The target is a DUF4258 domain-containing protein from Candidatus Woykebacteria.

Target sequence: MLNYILREIIFRNHVSDKIDIFKELGWDISFNQIKNTVNNPDLTGKTKQNQPTAITFLNQKHILRVVYEIRNDIIEVITIHISRKGRYGT

Starting nanobody (VHH), numbered sequentially along the chain: EVQLVESGGGLVQPGGSLRLSCTTSTSHFSVYDMGWYRQAPGKQRELVASIDSDGSTDYADSMKGRFTISRDNARNTVFLEMNNLTTEDTAVYYCNADPPSSGGEPVTYWGQGTQVTVSS

The two are predicted to dock like this:
Amino acid sequence: MLNYILREIIFRNHVSDKIDIFKELGWDISFNQIKNTVNNPDLTGKTKQNQPTAITFLNQKHILRVVYEIRNDIIEVITIHISRKGRYGT
Amino acid sequence: EVQLVESGGGLVQPGGSLRLSCTTSTSHFSVYDMGWYRQAPGKQRELVASIDSDGSTDYADSMKGRFTISRDNARNTVFLEMNNLTTEDTAVYYCNADPPSSGGEPVTYWGQGTQVTVSS
């Protein structure tokens, strides 16, 4: 059996609530898409609380931004944003 | 479809303080980016402060240290605390809501504005 170590990605409870709200607003954001953003971001950064962030471009005008932290080699997604480009240095 | 109602403006002496409030009509407030803008007579509308859905803030350089934006997602409300006001802060202050709309043109919503007058 081939095993290789990938960081486990888990989600705080309200991330699924935000996904549902985004779907009502016309965005189809999946947990896999959030994981892919963390693993292969277009841009990275930090919040004012020094939490790491990962950004991917959804289209010409909007970004998906993922705020996370790392504990014991586990990535926990704290929250996500869909925002207009220009916010967060984009 | 989203309505924004500003309140808290008025007449204040230089050095005074005001707190503006803006309440929204949406059930999706928790994912909206919010902001305060102002427009003085004969000038263009300018950003004062913005706040994302999780409370991260940005301020125009000229308001730095005097103004504080905050939000209360449970009450669908965004606030602007304004301290050490000068006559140059006299303007109509507008609340702005920037929902994460998909697809076509981005949609933003504006309140009717609340007058702030700083005068001796």

All structures and binding outcomes here are computational estimates, and none has been measured.

## Variant 1: Val31Ile

Val31Ile, in CDR1, is predicted to be deleterious, so the starting design remains the incumbent, the best design so far. Valine rests against target Lys18, Ile21 and Phe22, all on a helix. Isoleucine keeps these contacts and also reaches target Leu25, so the contacts alone do not explain the loss.

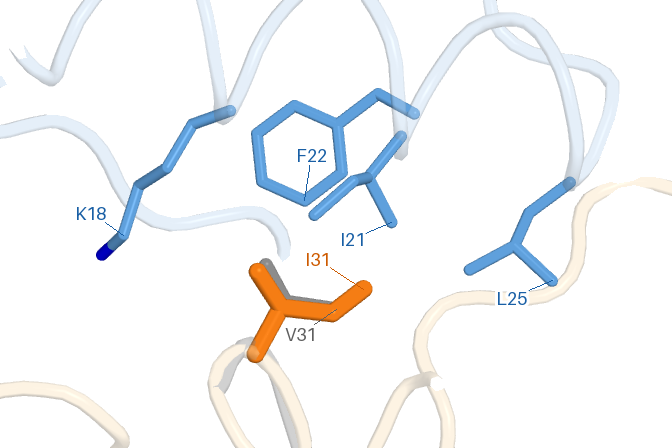
Val31Ile beside target Lys18, Ile21, Phe22 and Leu25, with the old side chain gray, the new one orange and target residues blue. Each close-up shows one of several predicted models, with close polar atoms joined by dashes; a bond that most other predictions lack is treated as absent in the text.

## Variant 2: CDR2 and CDR3

With Ser50Pro, Asp52Glu, Pro100Val and Ser101Arg, predicted affinity falls sharply. In the incumbent, Ser50 hydrogen-bonds to target Arg87, Asp52 engages target Arg65 and Tyr88, and Pro100 lies against target Phe22, Leu25 and Ile82. Binder Ser101 is peripheral. The variant cannot be placed reliably on the target, so its contacts are unknown and no single mutation can be blamed.

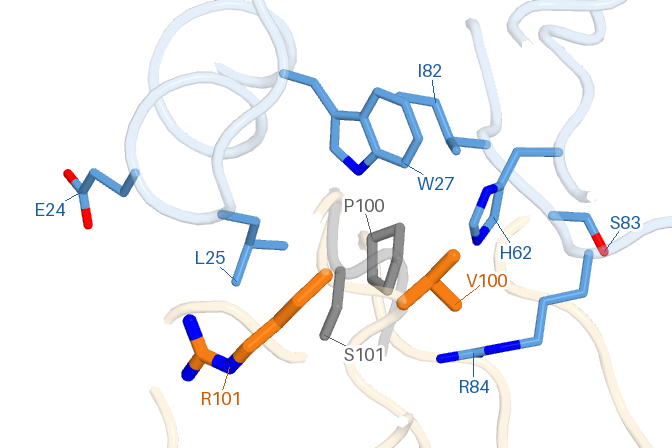
Pro100Val and Ser101Arg near target Leu25, Trp27, His62 and Ile82.

## Variant 3: All three CDRs

His28Tyr, Asp33Glu, Asp54Tyr and Ser102Ala give a better predicted binder, which becomes the incumbent. In CDR2, Asp54 forms a salt bridge with target Lys18 and hydrogen bonds with Thr79 and His81. Tyrosine instead spreads across the target's strand residues Thr47, Val67, Thr79 and His81, a surface that may suit a broad ring, and hydrogen-bonds to target Gln51.

Binder Glu33 keeps the salt bridge to target Arg87, adds one to Arg84 and gives up a hydrogen bond to Ser83. Binder Tyr28 retains the hydrogen bond to target Glu24, while Ala102 loses serine's side-chain hydrogen bonds but keeps the backbone bond to target Leu25. The whole pose also shifts, and this comparison cannot apportion the credit.

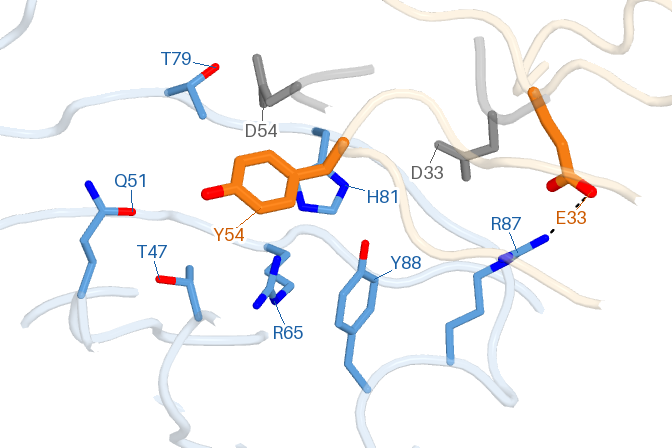
Asp54Tyr and Asp33Glu with target Thr47, Gln51, Thr79, His81 and Arg87.

## Variant 4: Ser53Asp

Predicted affinity falls with Ser53Asp in CDR2, and serine stays. Serine only grazes the target, whereas aspartate forms a salt bridge with target Lys18 and a hydrogen bond with His81. Elsewhere, however, binder Glu33 loses its bridge to target Arg84, and binder Asp52 loses its hold on target Ser83 and Arg87. These losses may outweigh the new charge pair.

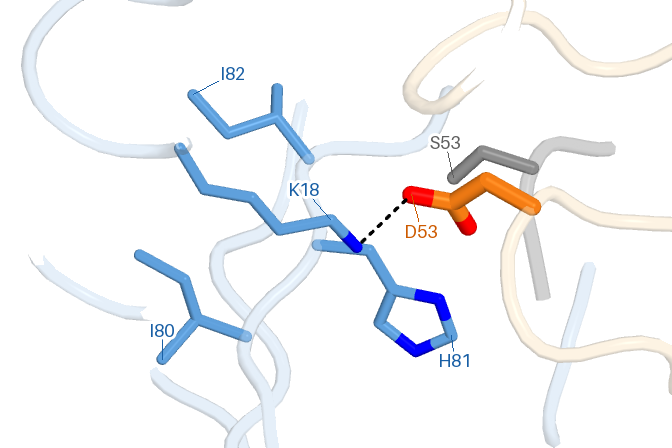
Ser53Asp beside target Lys18, His81 and Ile82.

## Variant 5: CDR1 and CDR2

The combination of Tyr28Arg, Val31Ile, Glu33Met and Thr57Leu is predicted to be strongly deleterious. No dependable binding mode emerges. Methionine cannot replace the salt bridges from Glu33 to target Arg84 and Arg87, and Val31Ile is unfavorable alone in the starting design. Either could contribute, as could losing the Tyr28 ring beside target Ile21.

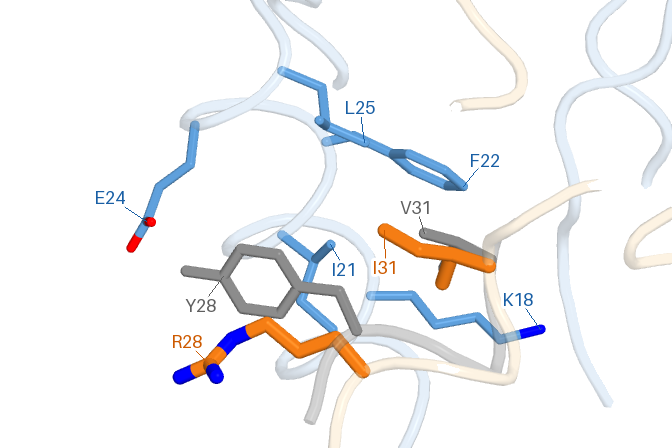
Val31Ile and Tyr28Arg laid onto the incumbent's pose, near target Ile21, Phe22, Glu24 and Leu25.

## Variant 6: Pro100Leu

Predicted affinity rises with Pro100Leu in CDR3, and the mutation is carried forward. Proline sits against target Leu25 and Ile82. Leucine lies against target Arg84 instead and preserves the backbone hydrogen bond to target Trp27, while binder Val31 loses contact with target Lys18. Arginine's stem offers nonpolar surface, so leucine may gain by covering it, though a less constrained backbone could also help.

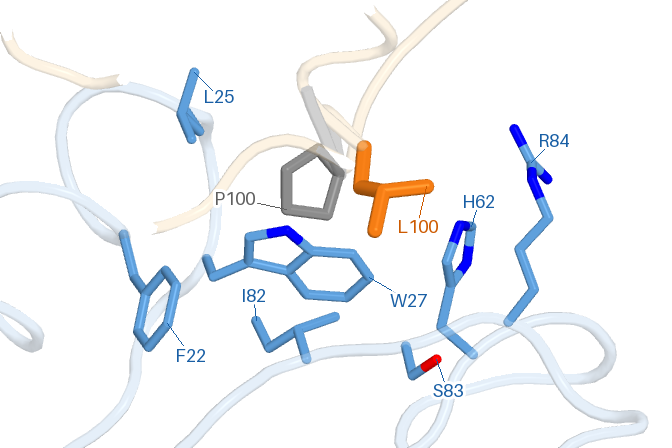
Pro100Leu among target Leu25, Trp27, Ile82 and Arg84.

## Variant 7: All three CDRs

Tyr28Ser, Glu33Asp, Tyr54Ser and Ala102Ser make a much poorer predicted binder. Ser28 hardly reaches target Ile21 and Glu24, and Asp33 lacks the salt bridge to target Arg87. Ser54 hydrogen-bonds to target Arg65 but keeps only His81 from the strand surface that tyrosine covers. Ser102 adds a hydrogen bond to the backbone of target Gly26, which apparently cannot offset the shorter side chains elsewhere.

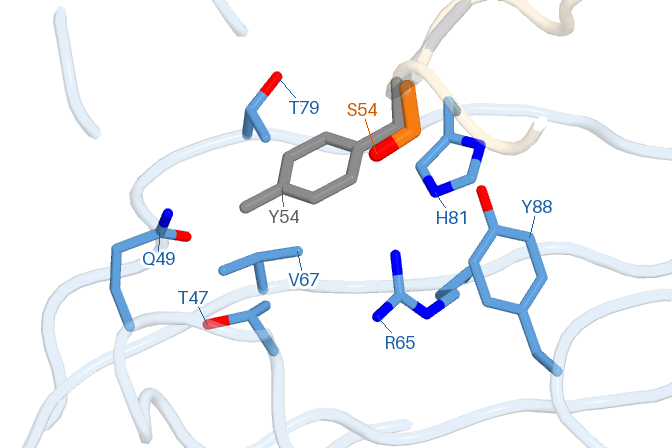
Tyr54Ser with target Thr47, Arg65, Val67, Thr79 and His81.

## Variant 8: CDR2 and CDR3

Ile51Asp, Tyr54Trp, Thr57Ile and Asp98Ala bring a large fall in predicted affinity. The modelled complex is too uncertain to read contacts from. Alanine cannot keep the salt bridge from Asp98 to target Arg84, and a charge replacing Ile51, which has little target contact, might disturb the nanobody's own fold. Tryptophan at binder position 54 cannot be judged separately.

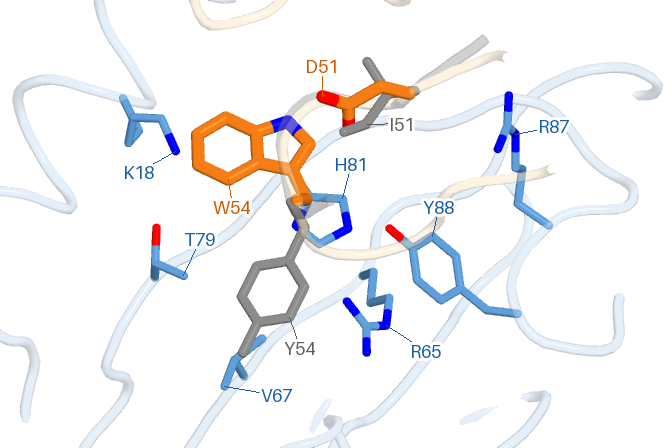
Tyr54Trp and Ile51Asp near target Arg65, Val67, His81 and Arg87.

## Variant 9: All three CDRs

Together, Tyr28Ile, Tyr54Asp, Leu100Asp and Ser101Phe are predicted to be highly deleterious. They remove the rings that meet target Ile21 and the strand surface around Val67, along with the leucine beside target Arg84. Lost nonpolar contact is a plausible cause, but there is no trustworthy pose to confirm it.

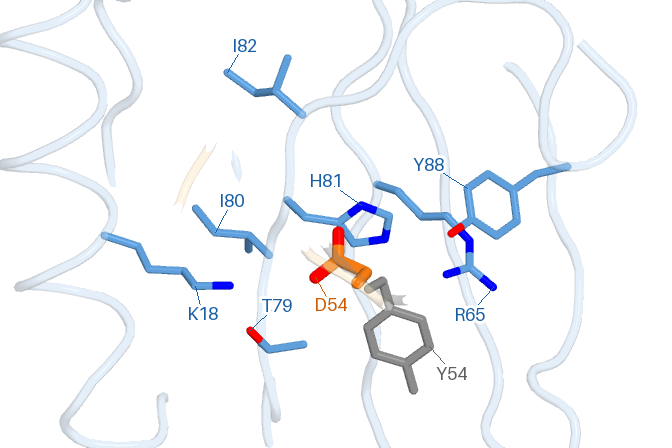
Tyr54Asp laid onto the incumbent's pose, near target Lys18, Arg65, Thr79 and His81.

## Variant 10: All three CDRs

The variant carrying Glu33Asp, Ser50Arg, Ser53Tyr and Ala102Ser is a far poorer predicted binder. Where Ser50 hydrogen-bonds to target Arg87, Arg50 brings positive charge close to both that residue and target Arg84. Binder Ser56 also loses its hydrogen bonds to target Arg87, and Tyr53 finds no stable partner. Asp33 bridges both target arginines and Ser102 keeps alanine's contacts, so repulsion at binder position 50 is a likely, though not isolated, cause.

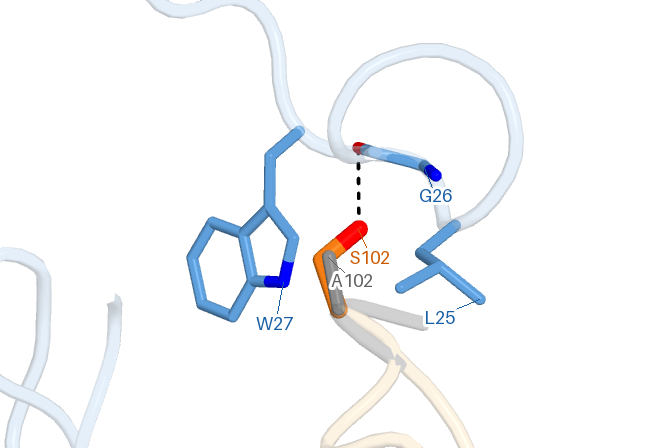
Ala102Ser beside target Leu25, Gly26 and Trp27.

## Variant 11: Ala102Pro

Ala102Pro, in CDR3, is predicted to be neutral, and the incumbent keeps alanine. Proline has no amide hydrogen and loses the backbone hydrogen bond to target Leu25, but it still nestles against target Gly26 and Trp27. New contacts from binder Tyr32 to target Leu25 and from binder Leu100 to target His62 may compensate.

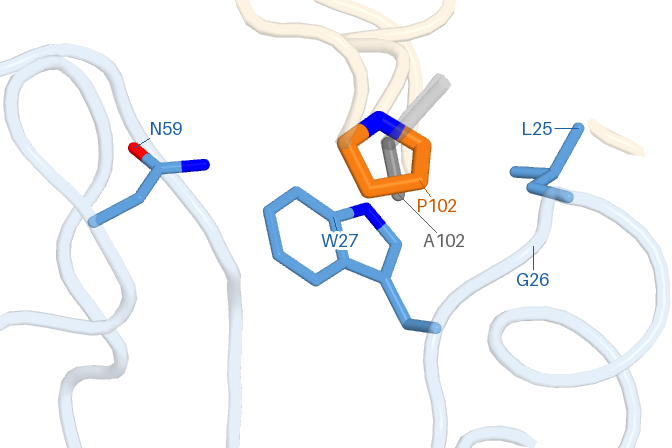
Ala102Pro with target Leu25, Gly26 and Trp27.

## Variant 12: All three CDRs

Predicted affinity falls steeply with Tyr28Phe, Ser56Asp, Pro99Arg and Ser101Asp. Phe28 lacks the hydroxyl to hydrogen-bond to target Glu24. Asp56 leaves target Arg87 and Tyr88 for a salt bridge with Arg65, and binder Ser50 and Asp52 also lose contacts with target Arg87. Although Arg99 gains contact with target Leu25 and Asp101 a backbone bond to target Trp27, the loosened hold on Arg87 may matter more.

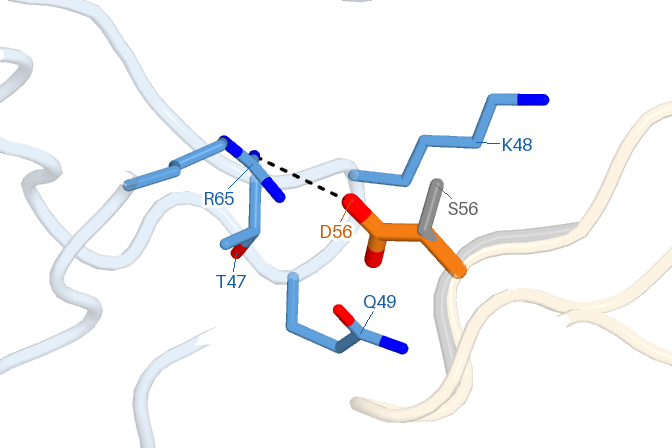
Ser56Asp near target Thr47, Lys48 and Arg65, with the incumbent laid onto the new pose.

## Variant 13: CDR1 and CDR2

Glu33Asp, Tyr54Gly, Ser56Asp and Thr57Ile yield a much poorer predicted binder. Asp33 keeps the bridge to target Arg87 and Ile57 gains a backbone bond to target Lys48, but glycine leaves the strand surface almost untouched. Asp56 again pairs with target Arg65, while binder Ser50 and Asp52 lose hydrogen bonds to target Arg87 and Ser83. Both the missing ring and the rearranged CDR2 contacts probably contribute.

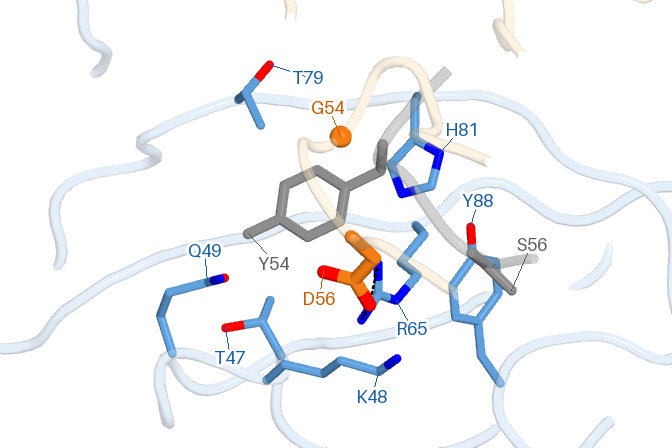
Tyr54Gly and Ser56Asp with target Thr47, Arg65, His81 and Tyr88.

## Variant 14: Tyr54Ser

On its own, Tyr54Ser is predicted to be strongly deleterious. Serine still touches target His81 but no longer reaches Thr47, Val67 or Thr79. The only other change is a regained contact between binder Val31 and target Lys18. This isolates binder position 54 and suggests that the ring's coverage of the strands is a major support for the interface.

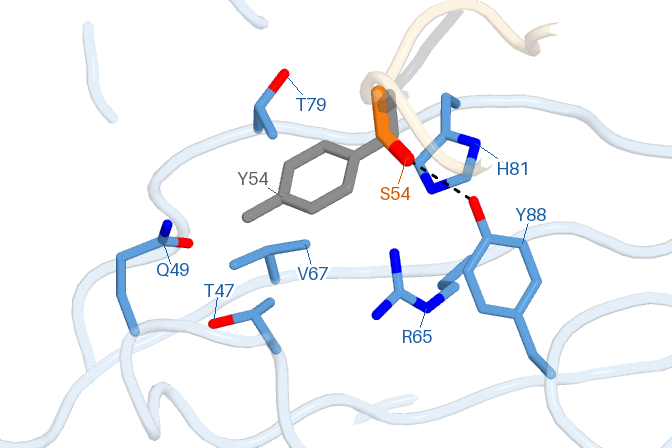
Tyr54Ser against target Thr47, Val67, Thr79 and His81.

## Variant 15: CDR1 and CDR2

With Tyr28Ser, Ser50Thr, Asp52Lys and Ser53Lys, predicted affinity falls far below the incumbent's. The variant has no reliable placement. Binder Asp52 normally hydrogen-bonds to target Ser83 and Tyr88 and lies against Arg87, so lysines here may be repelled by the basic surface. The effects of the other mutations cannot be separated.

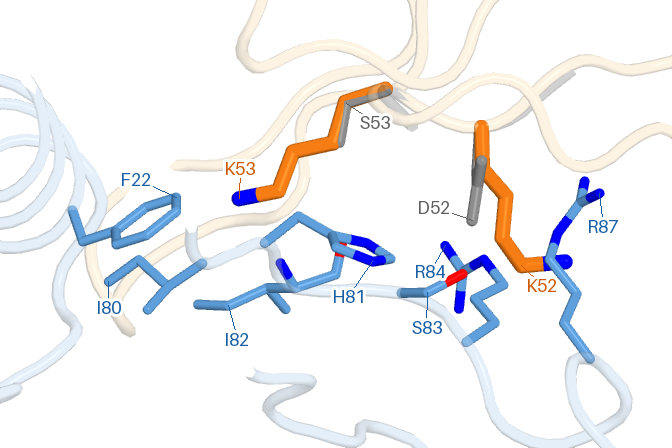
Asp52Lys and Ser53Lys laid onto the incumbent's pose, near target His81, Ser83, Arg84 and Arg87.

## Variant 16: CDR2 and CDR3

Combining Asp52Val, Tyr54Asp, Leu100Pro and Ser101Asn gives a far poorer predicted binder. Val52 touches target Tyr88 without aspartate's hydrogen bonds, and binder Ser50 and Ser56 lose theirs to target Arg87. Asp54 trades most of the strand contact for a salt bridge to target Arg65, Pro100 reverses an earlier gain, and Asn101 stays peripheral. Several losses probably add up.

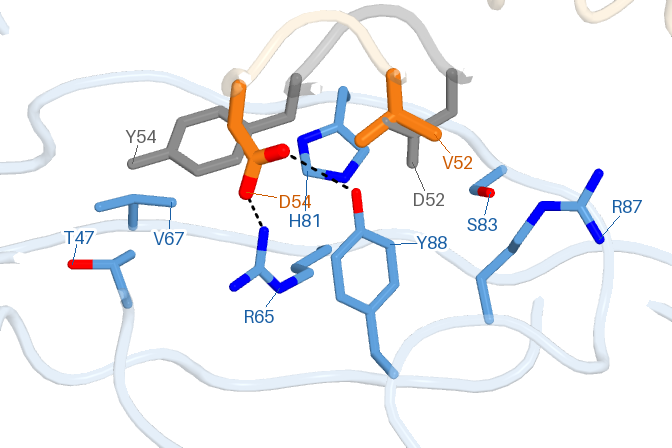
Tyr54Asp and Asp52Val with target Arg65, His81, Ser83, Arg87 and Tyr88.

## Variant 17: All three CDRs

Tyr28Leu, Asp58Thr, Ser101Gly and Ala102Thr are jointly predicted to be highly deleterious. Leu28 keeps contact with target Ile21 but cannot hydrogen-bond to Glu24. Thr102 retains the backbone bond to target Leu25 yet no longer fits against Gly26 and Trp27. Binder positions 58 and 101 are marginal before and after, so the contacts only partly explain a loss this large.

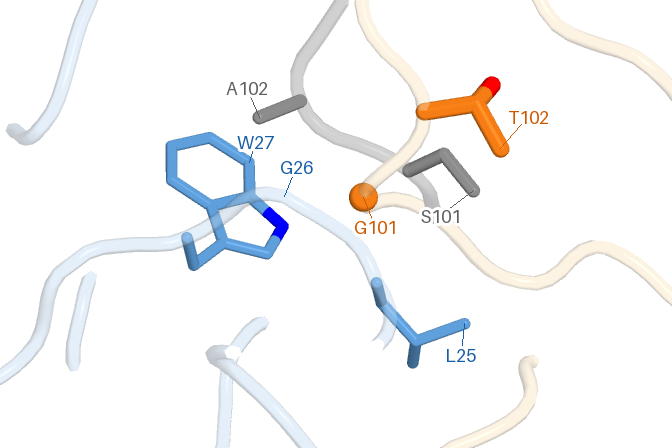
Ala102Thr and Ser101Gly beside target Leu25, Gly26 and Trp27.

## Variant 18: Tyr54Asp

Predicted affinity falls with Tyr54Asp alone, and tyrosine stays. Like serine, aspartate keeps contact with target His81 and loses Thr47, Val67 and Thr79. It also forms a salt bridge with target Arg65, which may be why the penalty is smaller than for Tyr54Ser.

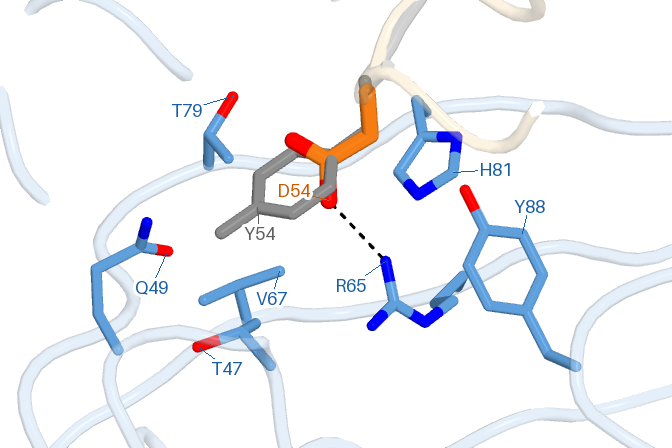
Tyr54Asp with target Thr47, Arg65, Val67, Thr79 and His81.

## The final design

The best design is variant 6, a far better predicted binder than the start, with a confidently modelled interface. It carries His28Tyr, Asp33Glu, Asp54Tyr, Pro100Leu and Ser102Ala.

Final sequence: EVQLVESGGGLVQPGGSLRLSCTTSTSYFSVYEMGWYRQAPGKQRELVASIDSYGSTDYADSMKGRFTISRDNARNTVFLEMNNLTTEDTAVYYCNADPLSAGGEPVTYWGQGTQVTVSS

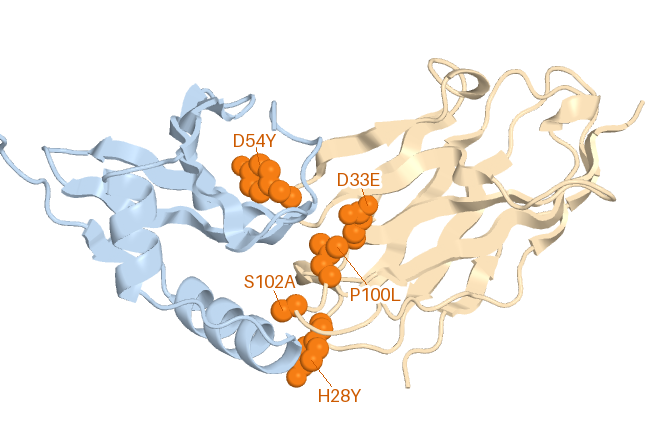
The final complex, with the target pale blue, the binder pale orange and side chains that differ from the start as orange spheres.

## What the predictions favor

The clearest preferences come from single mutations. The predictions favor tyrosine at binder position 54, covering target Thr47, Val67, Thr79 and His81, over serine or aspartate. At binder position 100 they favor leucine, which lies against target Arg84, over proline. Binder Val31 and Ser53 are preferred to isoleucine and aspartate respectively, even though the replacements add local contacts.

Evidence elsewhere comes mostly from combined mutations and is less certain. Target Arg84, Arg87 and their neighbors appear to suit acidic and small hydroxyl side chains, supplied by binder Glu33, Asp52, Asp98, Ser50 and Ser56. Binder Tyr28 offers both a ring for target Ile21 and a hydrogen bond for Glu24. A compact residue at binder position 102 fits against target Gly26 and Trp27, with alanine and proline about equal.

The predictions argue against shrinking binder Tyr54 and, more tentatively, against positive charge at binder positions 50, 52 and 53. They also disfavor new salt bridges that come at the expense of the CDR2 contacts around target Ser83 and Arg87.